Mutating a nanobody against a Lautropia protein

The target is a helix-hairpin-helix domain-containing protein from Lautropia, possibly a single domain of it: MKHAGEKMKDKVSGKASAVSGKTQSTTDASKAGITGKLDLNSASESELAQLPGIGEARAKAIVKGRPYTGKDDLKTKKIIPASVYDKIKDRVIAHQR

The starting nanobody, numbered sequentially along its chain, is: QVQLQESGGGLVQAGGSLRLSCAASGRISSFAYMGWYRQAPGKERELVATIFSGGRTQYADSVRGRFTIARDNAKNTVYLQMNSLNPEDTAVYYCNAVYYDRRLERGIPYWGQGTQVTVSS

Modelled complex:
Amino acid sequence: MKHAGEKMKDKVSGKASAVSGKTQSTTDASKAGITGKLDLNSASESELAQLPGIGEARAKAIVKGRPYTGKDDLKTKKIIPASVYDKIKDRVIAHQR
Amino acid sequence: QVQLQESGGGLVQAGGSLRLSCAASGRISSFAYMGWYRQAPGKERELVATIFSGGRTQYADSVRGRFTIARDNAKNTVYLQMNSLNPEDTAVYYCNAVYYDRRLERGIPYWGQGTQVTVSS
């Protein structure tokens, strides 16, 4: 098992490094606390799925519902229930650079 | 302020093609995203296509594979190429541009006046 994982490393490790690049991009904007806010218009499904109450299905619905003018569009477009929105509203922004 | 001017609408037979243009008074590279919406009589306005400032595009399921959104920064214009048109595509098409306001932490939308597209059967 460990041997097979290491041999696949050539492609998977490159993938992991690429994922780190996304995180750094968020961090580079970071001096402000905005590093804690996930952009509804550009974030990956996997990043969205890490939010409380957001699983794979809701992450896909968020991506399908783009673009967002403001984060409250998640409620007005009925993408997620208000109770879920209340859990994440301080961790997201509707931006696009 | 930002002004958007649509053109290219008209009457076309089913199966035909049309290209809509949206000329902007401001630099289109400054918008967070631009796009096209449409509204048929008695229906709510619906998203057709979006192009984000980085070039990423997104389409409504009903138009995917038939419509293409593109921009030309040099001409300061966004286009909607519409192929394989059918009568259900009949609507007023609106250009939209959204500028991100950092103080408000939200986009500020601007809209054109719309251009009529009519697809005859």
């Amino acid at each position: 098992m460990k041997h097979a994982g290491e041999k696949m490393k050539d492609k998977v490790s490159g993938k992991a490094s690429a994922v780190s690049g996304k995180t750094q991009s968020t961090t580079d904007a970071s001096k402000a606390g905005i590093t804690g806010k996930l952009d509804l218009n550009s974030a990956s499904e996997s990043e969205l799925a890490q939010l409380p109450g957001i699983g794979e299905a809701r992450a896909k619905a968020i991506v399908k519902g783009r673009p967002y003018t403001g984060k409250d569009d998640l409620k007005t477009k009925k993408i997620i229930p208000a109770s879920v929105y209340d859990k994440i509203k301080d961790r997201v922004i509707a931006h696009q650079r | 302020q930002v002004q958007l001017q649509e053109s290219g609408g008209g009457l076309v037979q089913a199966g035909g093609s049309l290209r809509l243009s949206c000329a902007a008074s401001g630099r289109i590279s400054s918008f967070a995203y631009m796009g096209w919406y449409r509204q048929a009589p008695g229906k709510e306005r619906e998203l057709v296509a979006t192009i984000f400032s980085g070039g990423r595009t997104q389409y409504a399921d009903s138009v995917r594979g038939r419509f293409t959104i593109a921009r030309d920064n040099a001409k300061n214009t966004v286009y909607l190429q519409m192929n394989s048109l059918n009568p259900e595509d009949t609507a007023v098409y609106y250009c939209n541009a959204v500028y991100y306001d950092r103080r408000l932490e939200r986009g500020i939308p601007y809209w054109g006046q719309g251009t009529q597209v009519t697809v005859s059967s």

All structures and binding outcomes here are computed predictions, not measurements.

Suppose threonine 50 in the binder's CDR2 becomes asparagine. What happens to binding? It is predicted to weaken. Thr50 rests against the target's Pro67, which the more polar asparagine only grazes. The binder gains a salt bridge to target Asp73 but loses contacts with Pro67, Thr69 and His95 from other positions. The starting design remains the parent, the best so far, on which each mutant is built.

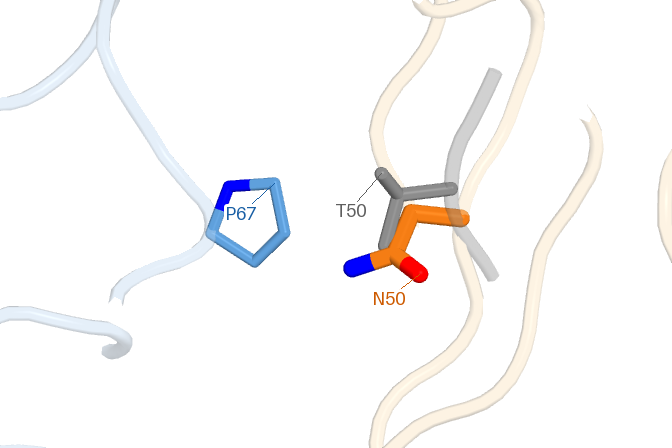
Threonine 50 to asparagine beside Pro67, with the old side chain gray, the new one orange and target residues blue. Here and below, any dashes link polar atoms that lie close in one sampled model; a bond that most other predictions lack is treated as absent in the text.

Is arginine 106 to lysine, in CDR3, harmful or helpful? Harmful, the prediction suggests. Arg106 forms a salt bridge with target Asp72, and the mutant has no reliable placement on the target. Lysine keeps the charge, so arginine's reach and broad hydrogen-bonding tip may matter too.

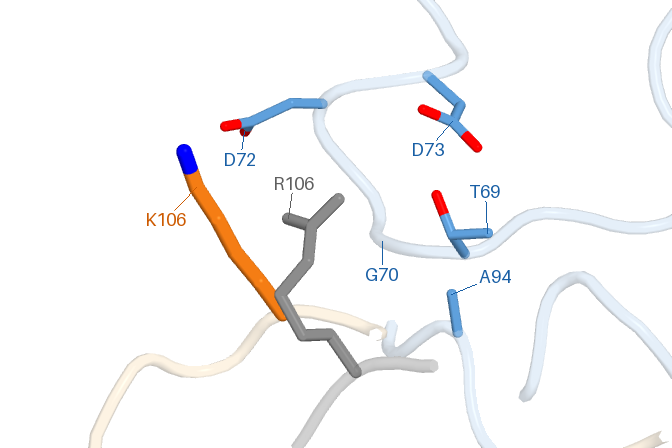
Arginine 106 to lysine, with target Thr69, Gly70, Asp72, Asp73 and Ala94.

Is predicted binding gained or reduced with glycine 107 to leucine? Greatly reduced. This CDR3 glycine hydrogen-bonds to target Thr69, backbone to backbone. So close an approach probably leaves little room for a side chain, and the leucine mutant finds no dependable binding position.

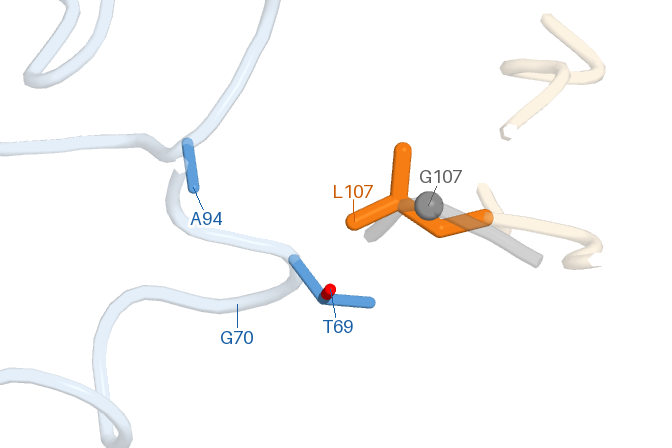
Glycine 107 to leucine, overlaid on the parent's pose near target Thr69, Gly70 and Ala94.

What if glutamine 58 in CDR2 becomes tryptophan? Binding is expected to fall sharply. Gln58 lies against target Arg66 and hydrogen-bonds to its backbone. The mutant's placement is uncertain, perhaps because a rigid double ring cannot fit where the slender amide does.

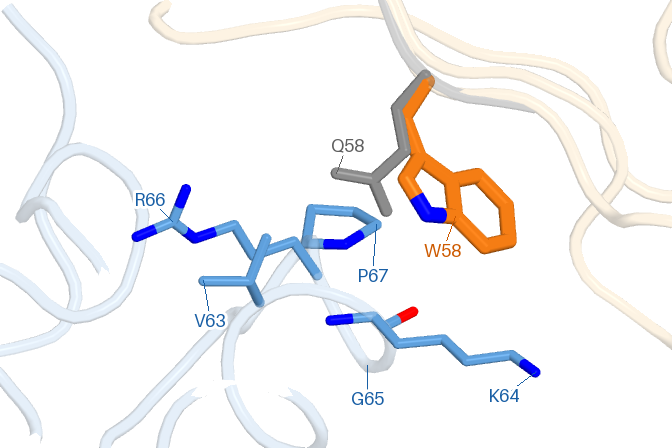
Glutamine 58 to tryptophan, overlaid on the parent's pose along target Val63 through Pro67.

Does arginine 56 to phenylalanine, also in CDR2, hurt or help? It hurts the predicted binding badly. Arg56 sits near the target's like-charged Arg66, but it also leans on Ser42 and hydrogen-bonds to Gln96 and the backbone of Asn41. No convincing complex emerges with phenylalanine, which suggests that those bonds outweigh any repulsion.

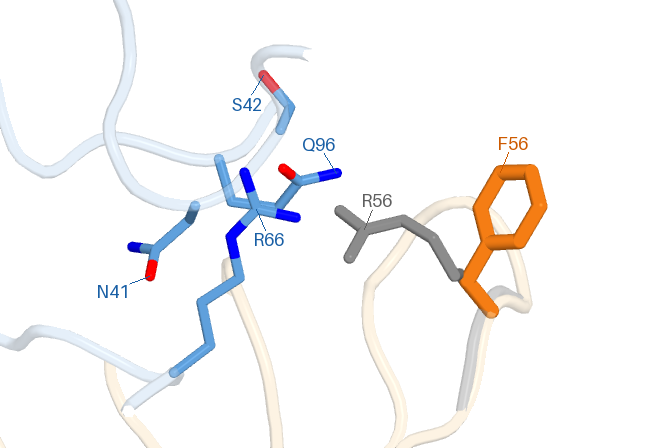
Arginine 56 to phenylalanine, overlaid on the parent's pose with target Asn41, Ser42, Arg66 and Gln96.

Is binding gained or reduced with arginine 106 to methionine? Much reduced in the prediction. Methionine is long and flexible but cannot form the salt bridge to target Asp72, and the mutant docks unreliably. The drop exceeds lysine's, so charge seems to be part of what this site needs.

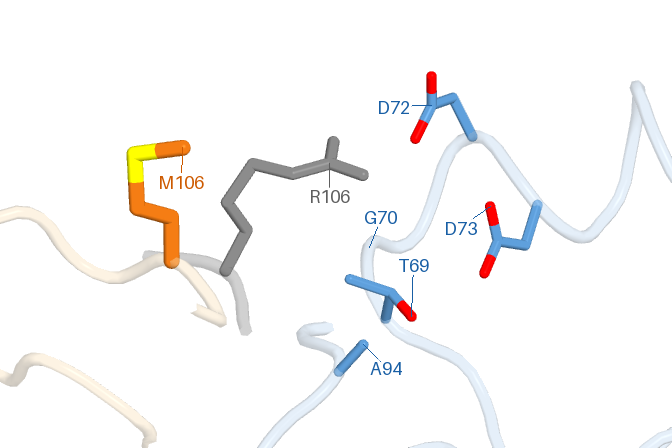
Arginine 106 to methionine, overlaid on the parent's pose with target Thr69, Gly70, Asp72, Asp73 and Ala94.

Suppose serine 53 in CDR2 and tyrosine 100 in CDR3 both become alanine. What follows? Predicted binding improves. Ser53 gives up a hydrogen bond to the backbone of target Arg97, and Tyr100 its packing on target His95, leaving only glancing contacts. Meanwhile the binder's Arg106 adds a salt bridge to target Asp73. That may help, although it also appears in the weaker Asn50 mutant. Neither mutation can be credited alone, and both pass into the new parent.

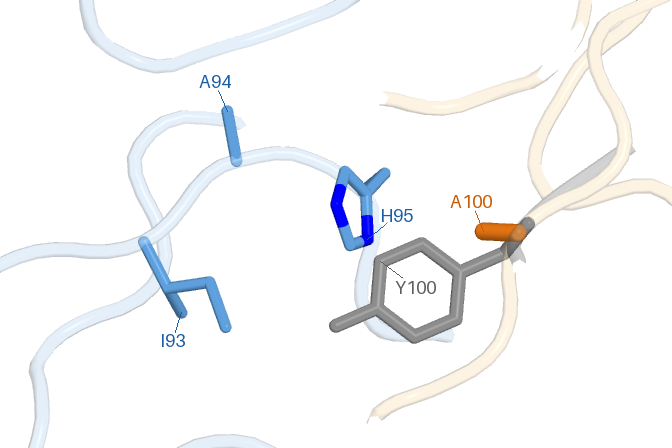
Tyrosine 100 to alanine, with target Ile93, Ala94 and His95.

Is phenylalanine 31 to leucine, in CDR1, harmful or helpful? Neither, as modelled. Phenylalanine just brushes target Arg97 and leucine just brushes Gln96, so the position seems peripheral. The binder's Tyr33 loses a hydrogen bond to the backbone of target Tyr68, and its Asp61 a salt bridge to target Lys64, at no evident cost. The parent keeps Phe31.

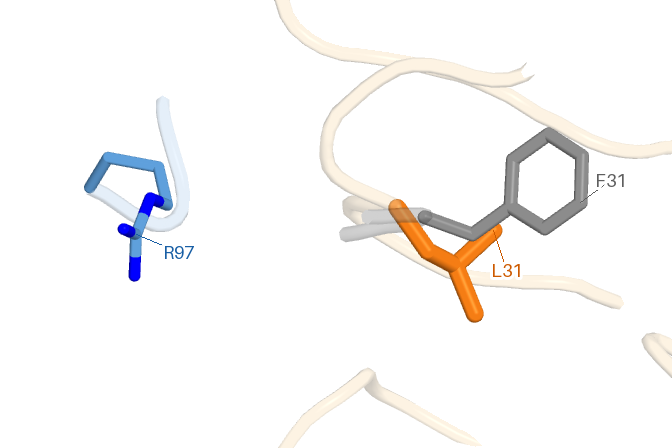
Phenylalanine 31 to leucine near target Arg97.

Is binding gained or reduced with tyrosine 33 to phenylalanine, in the same loop? Gained, by prediction. Removing the hydroxyl ends the hydrogen bonds to target Tyr68 and Thr69, while the ring still sits against Pro67 and Tyr68. Burying a hydroxyl means stripping away its water, and those bonds may not repay the cost. This mutant becomes the parent.

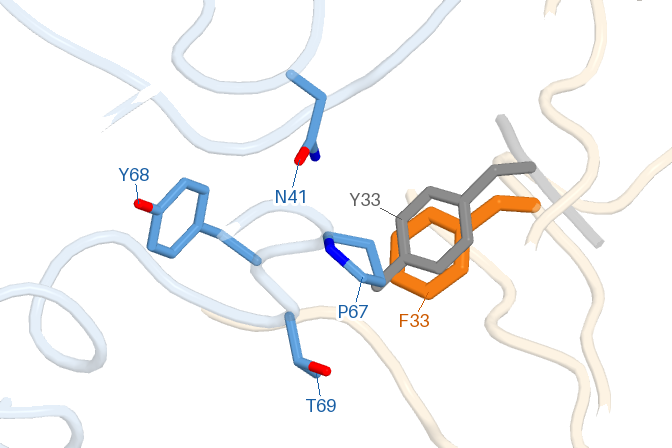
Tyrosine 33 to phenylalanine, with target Asn41, Pro67, Tyr68 and Thr69.

What happens if phenylalanine 33 then becomes serine? Binding is expected to weaken severely. Serine is too small and polar to cover target Pro67 and Tyr68 as the ring does, which probably explains why the mutant has no clear place on the target.

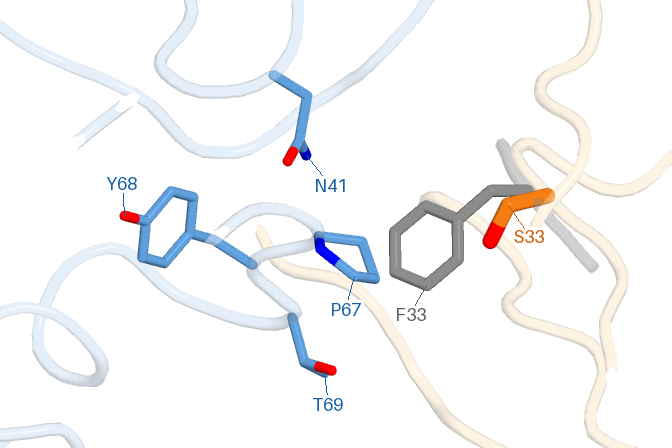
Phenylalanine 33 to serine, overlaid on the parent's pose with target Asn41, Pro67, Tyr68 and Thr69.

Is phenylalanine 33 to proline, together with arginine 102 to leucine in CDR3, harmful or helpful? Very harmful to predicted binding. Arg102 has no lasting contact with the target, whereas Phe33 covers its Pro67 and Tyr68. The mutant's docking is uncertain. Given the serine result, losing the aromatic ring is the likelier cause, but the two mutations cannot be separated.

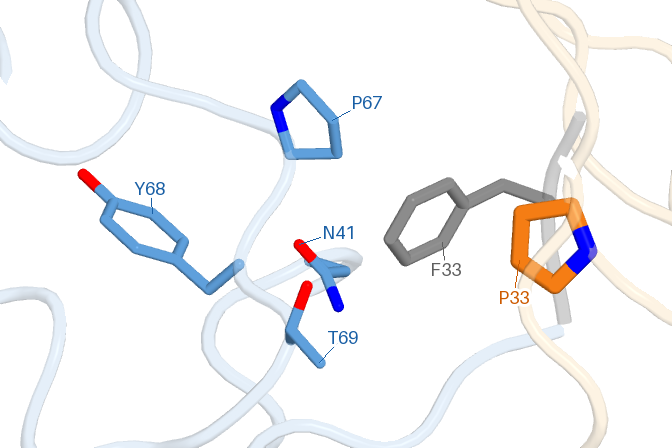
Phenylalanine 33 to proline, overlaid on the parent's pose with target Asn41, Pro67, Tyr68 and Thr69.

Does binding rise or fall with leucine 104 to histidine, in CDR3? It is predicted to fall. The backbone of Leu104 hydrogen-bonds to target His95, while histidine merely skims target Ile93. The binder's Ala100, which rests on His95 in this parent, loses that contact too. Leucine may help hold the loop in shape.

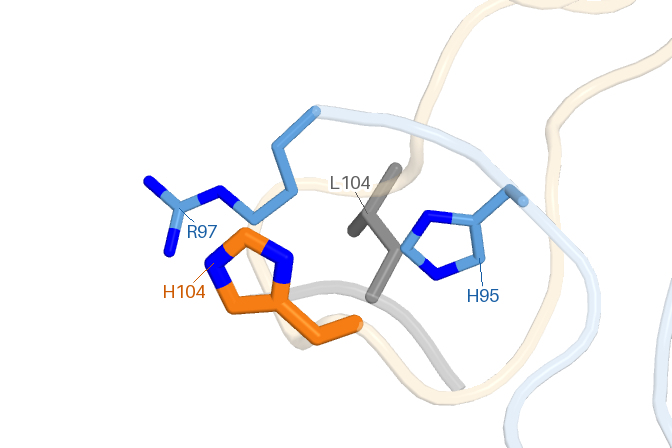
Leucine 104 to histidine, with target His95 and Arg97.

Suppose arginine 106 becomes phenylalanine. How does binding respond? It is expected to drop steeply. Arg106 now lies against target Gly70 and pairs with both Asp72 and Asp73. An uncharged ring cannot form either salt bridge, a likely reason that, as with methionine, no trustworthy complex appears.

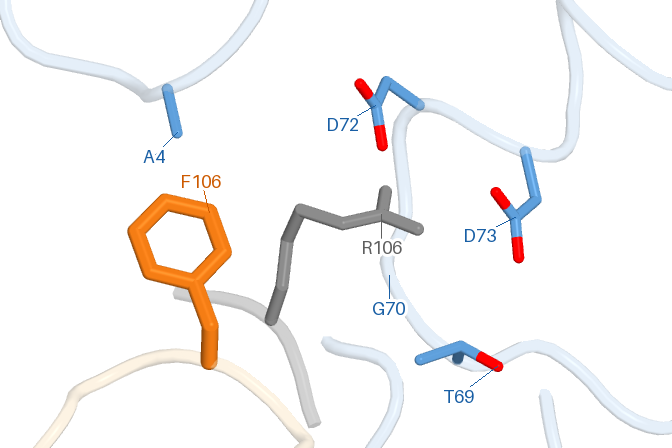
Arginine 106 to phenylalanine, overlaid on the parent's pose with target Ala4, Thr69, Gly70, Asp72 and Asp73.

Is aspartate 101 to asparagine, in CDR3, harmful or helpful? Harmful, in the computed complex. Asp101 only grazes target His95, and asparagine makes no consistent contact. The neighboring Ala100 also slips off His95, so the lost charge may act indirectly, through the loop's shape.

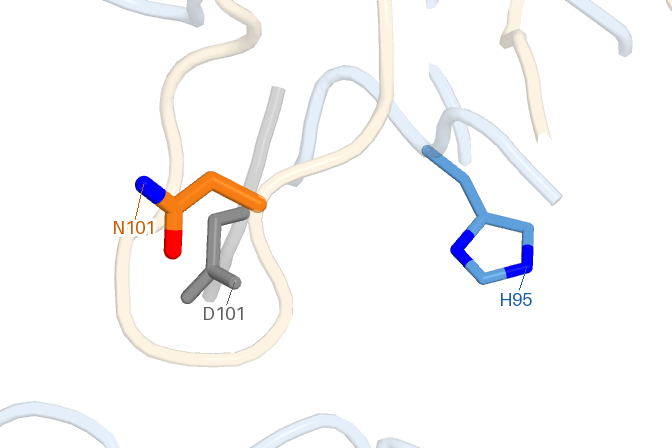
Aspartate 101 to asparagine near target His95.

Is predicted binding gained or reduced with leucine 104 to proline? Sharply reduced. The backbone hydrogen bond to target His95 disappears, as it does with histidine, and proline stays clear of the target. Its ring restricts the backbone and may distort CDR3 further. New packing between the binder's Val98 and target Thr69 does not compensate.

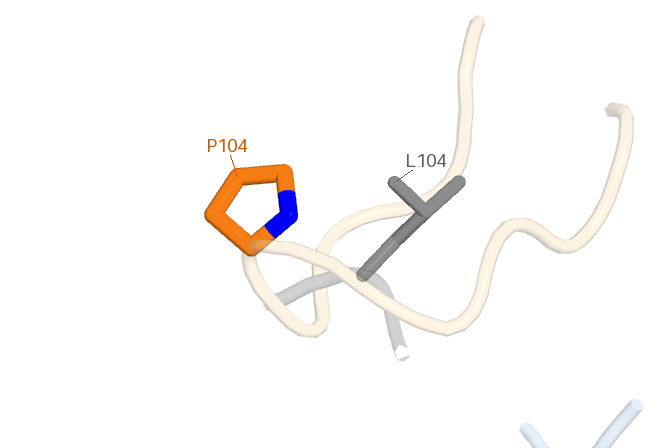
Leucine 104 to proline, with no target residue close enough to draw.

What if glycine 54 in CDR2 becomes aspartate? Binding is predicted to improve. Neither residue touches the target consistently, but the binder shifts, and its Gln58 trades a hydrogen bond to the backbone of target Arg66 for one to that of Val63. The contacts do not clearly explain the gain, though a negative charge might suit this lysine- and arginine-rich target. Asp54 joins the parent.

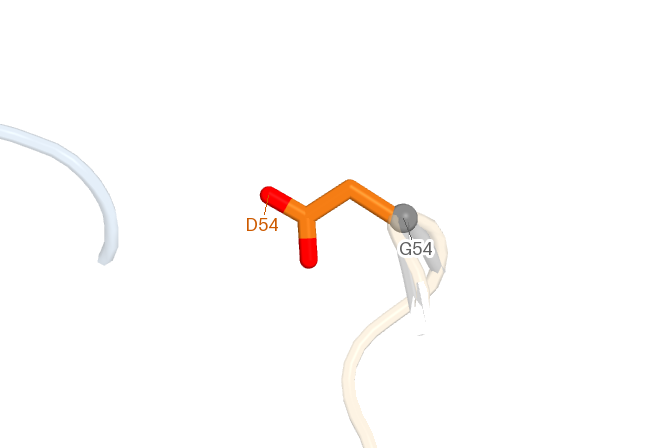
Glycine 54 to aspartate, with the old binder overlaid on the new pose and no target residue close enough to draw.

Are arginine 103 to alanine and glutamate 105 to glutamine, made together in CDR3, harmful or helpful? Harmful, as predicted here. Position 103 has no regular target contact either way. Position 105 goes from brushing target Gly70 and Lys71 to resting on Ile93. The binder moves, and its Arg106 loses both packing on target Thr69 and the salt bridge to Asp73. That may account for the decline, though neither mutation can be singled out.

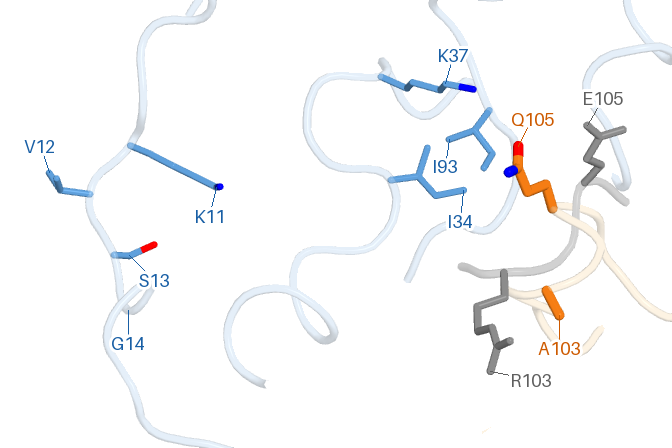
Glutamate 105 to glutamine and arginine 103 to alanine, with target Lys11 through Gly14, Ile34, Lys37 and Ile93.

Is binding gained or reduced with threonine 50 to arginine? Heavily reduced in the prediction. A long, charged side chain replaces the compact one lying on target Pro67, and the mutant's placement becomes uncertain. Taken with the asparagine result, this suggests a snug spot that prefers a small, partly nonpolar residue.

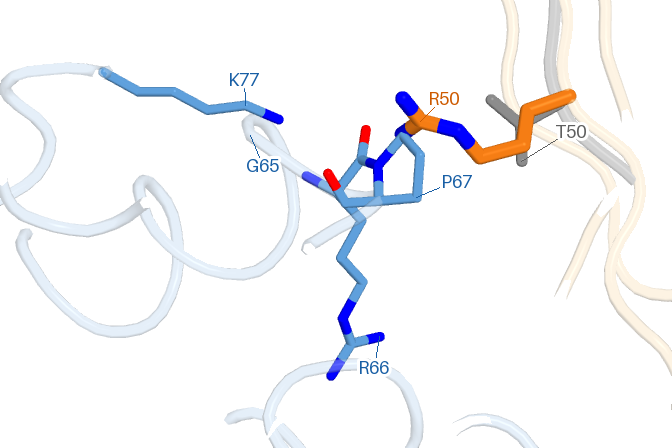
Threonine 50 to arginine, overlaid on the parent's pose with target Gly65, Arg66, Pro67 and Lys77.

Suppose valine 98 in CDR3 becomes methionine. What happens to binding? It is expected to weaken greatly. Valine hardly reaches target Thr69, while methionine presses against it and the binder shifts. The longer side chain may push the partners out of a better fit, so added contact need not be a gain.

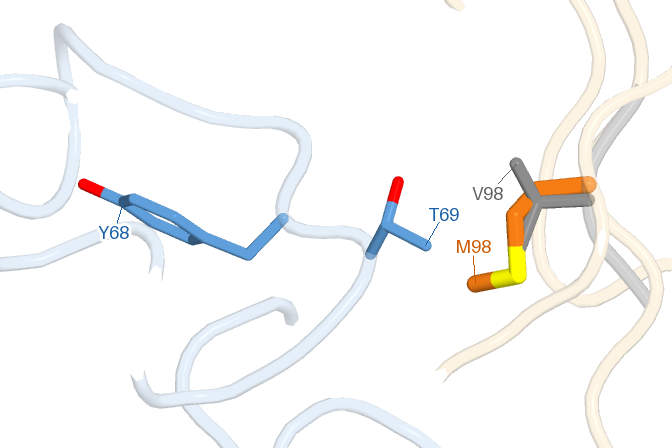
Valine 98 to methionine, with target Tyr68 and Thr69.

The best design overall carries tyrosine 33 to phenylalanine, serine 53 to alanine, glycine 54 to aspartate and tyrosine 100 to alanine. Its predicted binding is far better than the starting nanobody's, and its interface is modelled with moderate confidence.

Its sequence is: QVQLQESGGGLVQAGGSLRLSCAASGRISSFAFMGWYRQAPGKERELVATIFADGRTQYADSVRGRFTIARDNAKNTVYLQMNSLNPEDTAVYYCNAVYADRRLERGIPYWGQGTQVTVSS

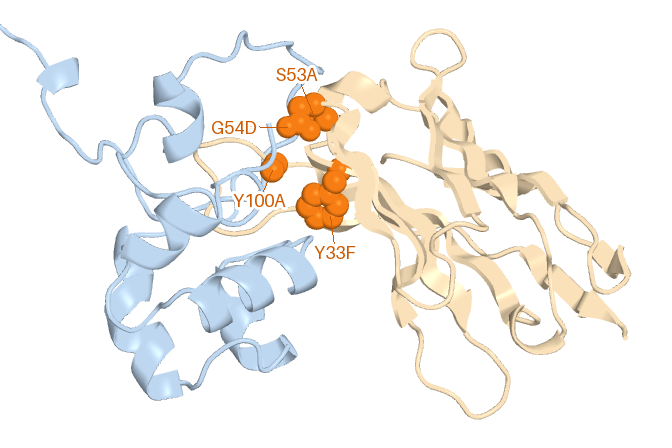
The final complex, with the target pale blue, the binder pale orange and the side chains that differ from the start as orange spheres.

The predictions favor a binder centered on the target's loop from Arg66 to Gly70. The target's Pro67 and Tyr68 want an aromatic ring at binder position 33, preferably phenylalanine, with compact Thr50 and the unvaried Phe52 also covering Pro67. The target's Asp72 and Asp73 want arginine at 106, and glycine at 107 lets the backbone bond to Thr69. In CDR2, Arg56 and Gln58 supply hydrogen bonds to the target's backbone at Asn41, Val63 and Lys64, while framework Asp61 pairs with that lysine.

Away from this core, the predictions favor aspartate at binder position 54, the alanine pair at 53 and 100, and keeping Asp101 and Leu104. They argue against extra bulk at 50, 58, 98 or 107, losing the ring at 33, replacing the arginine at 56 or 106, and proline at 104.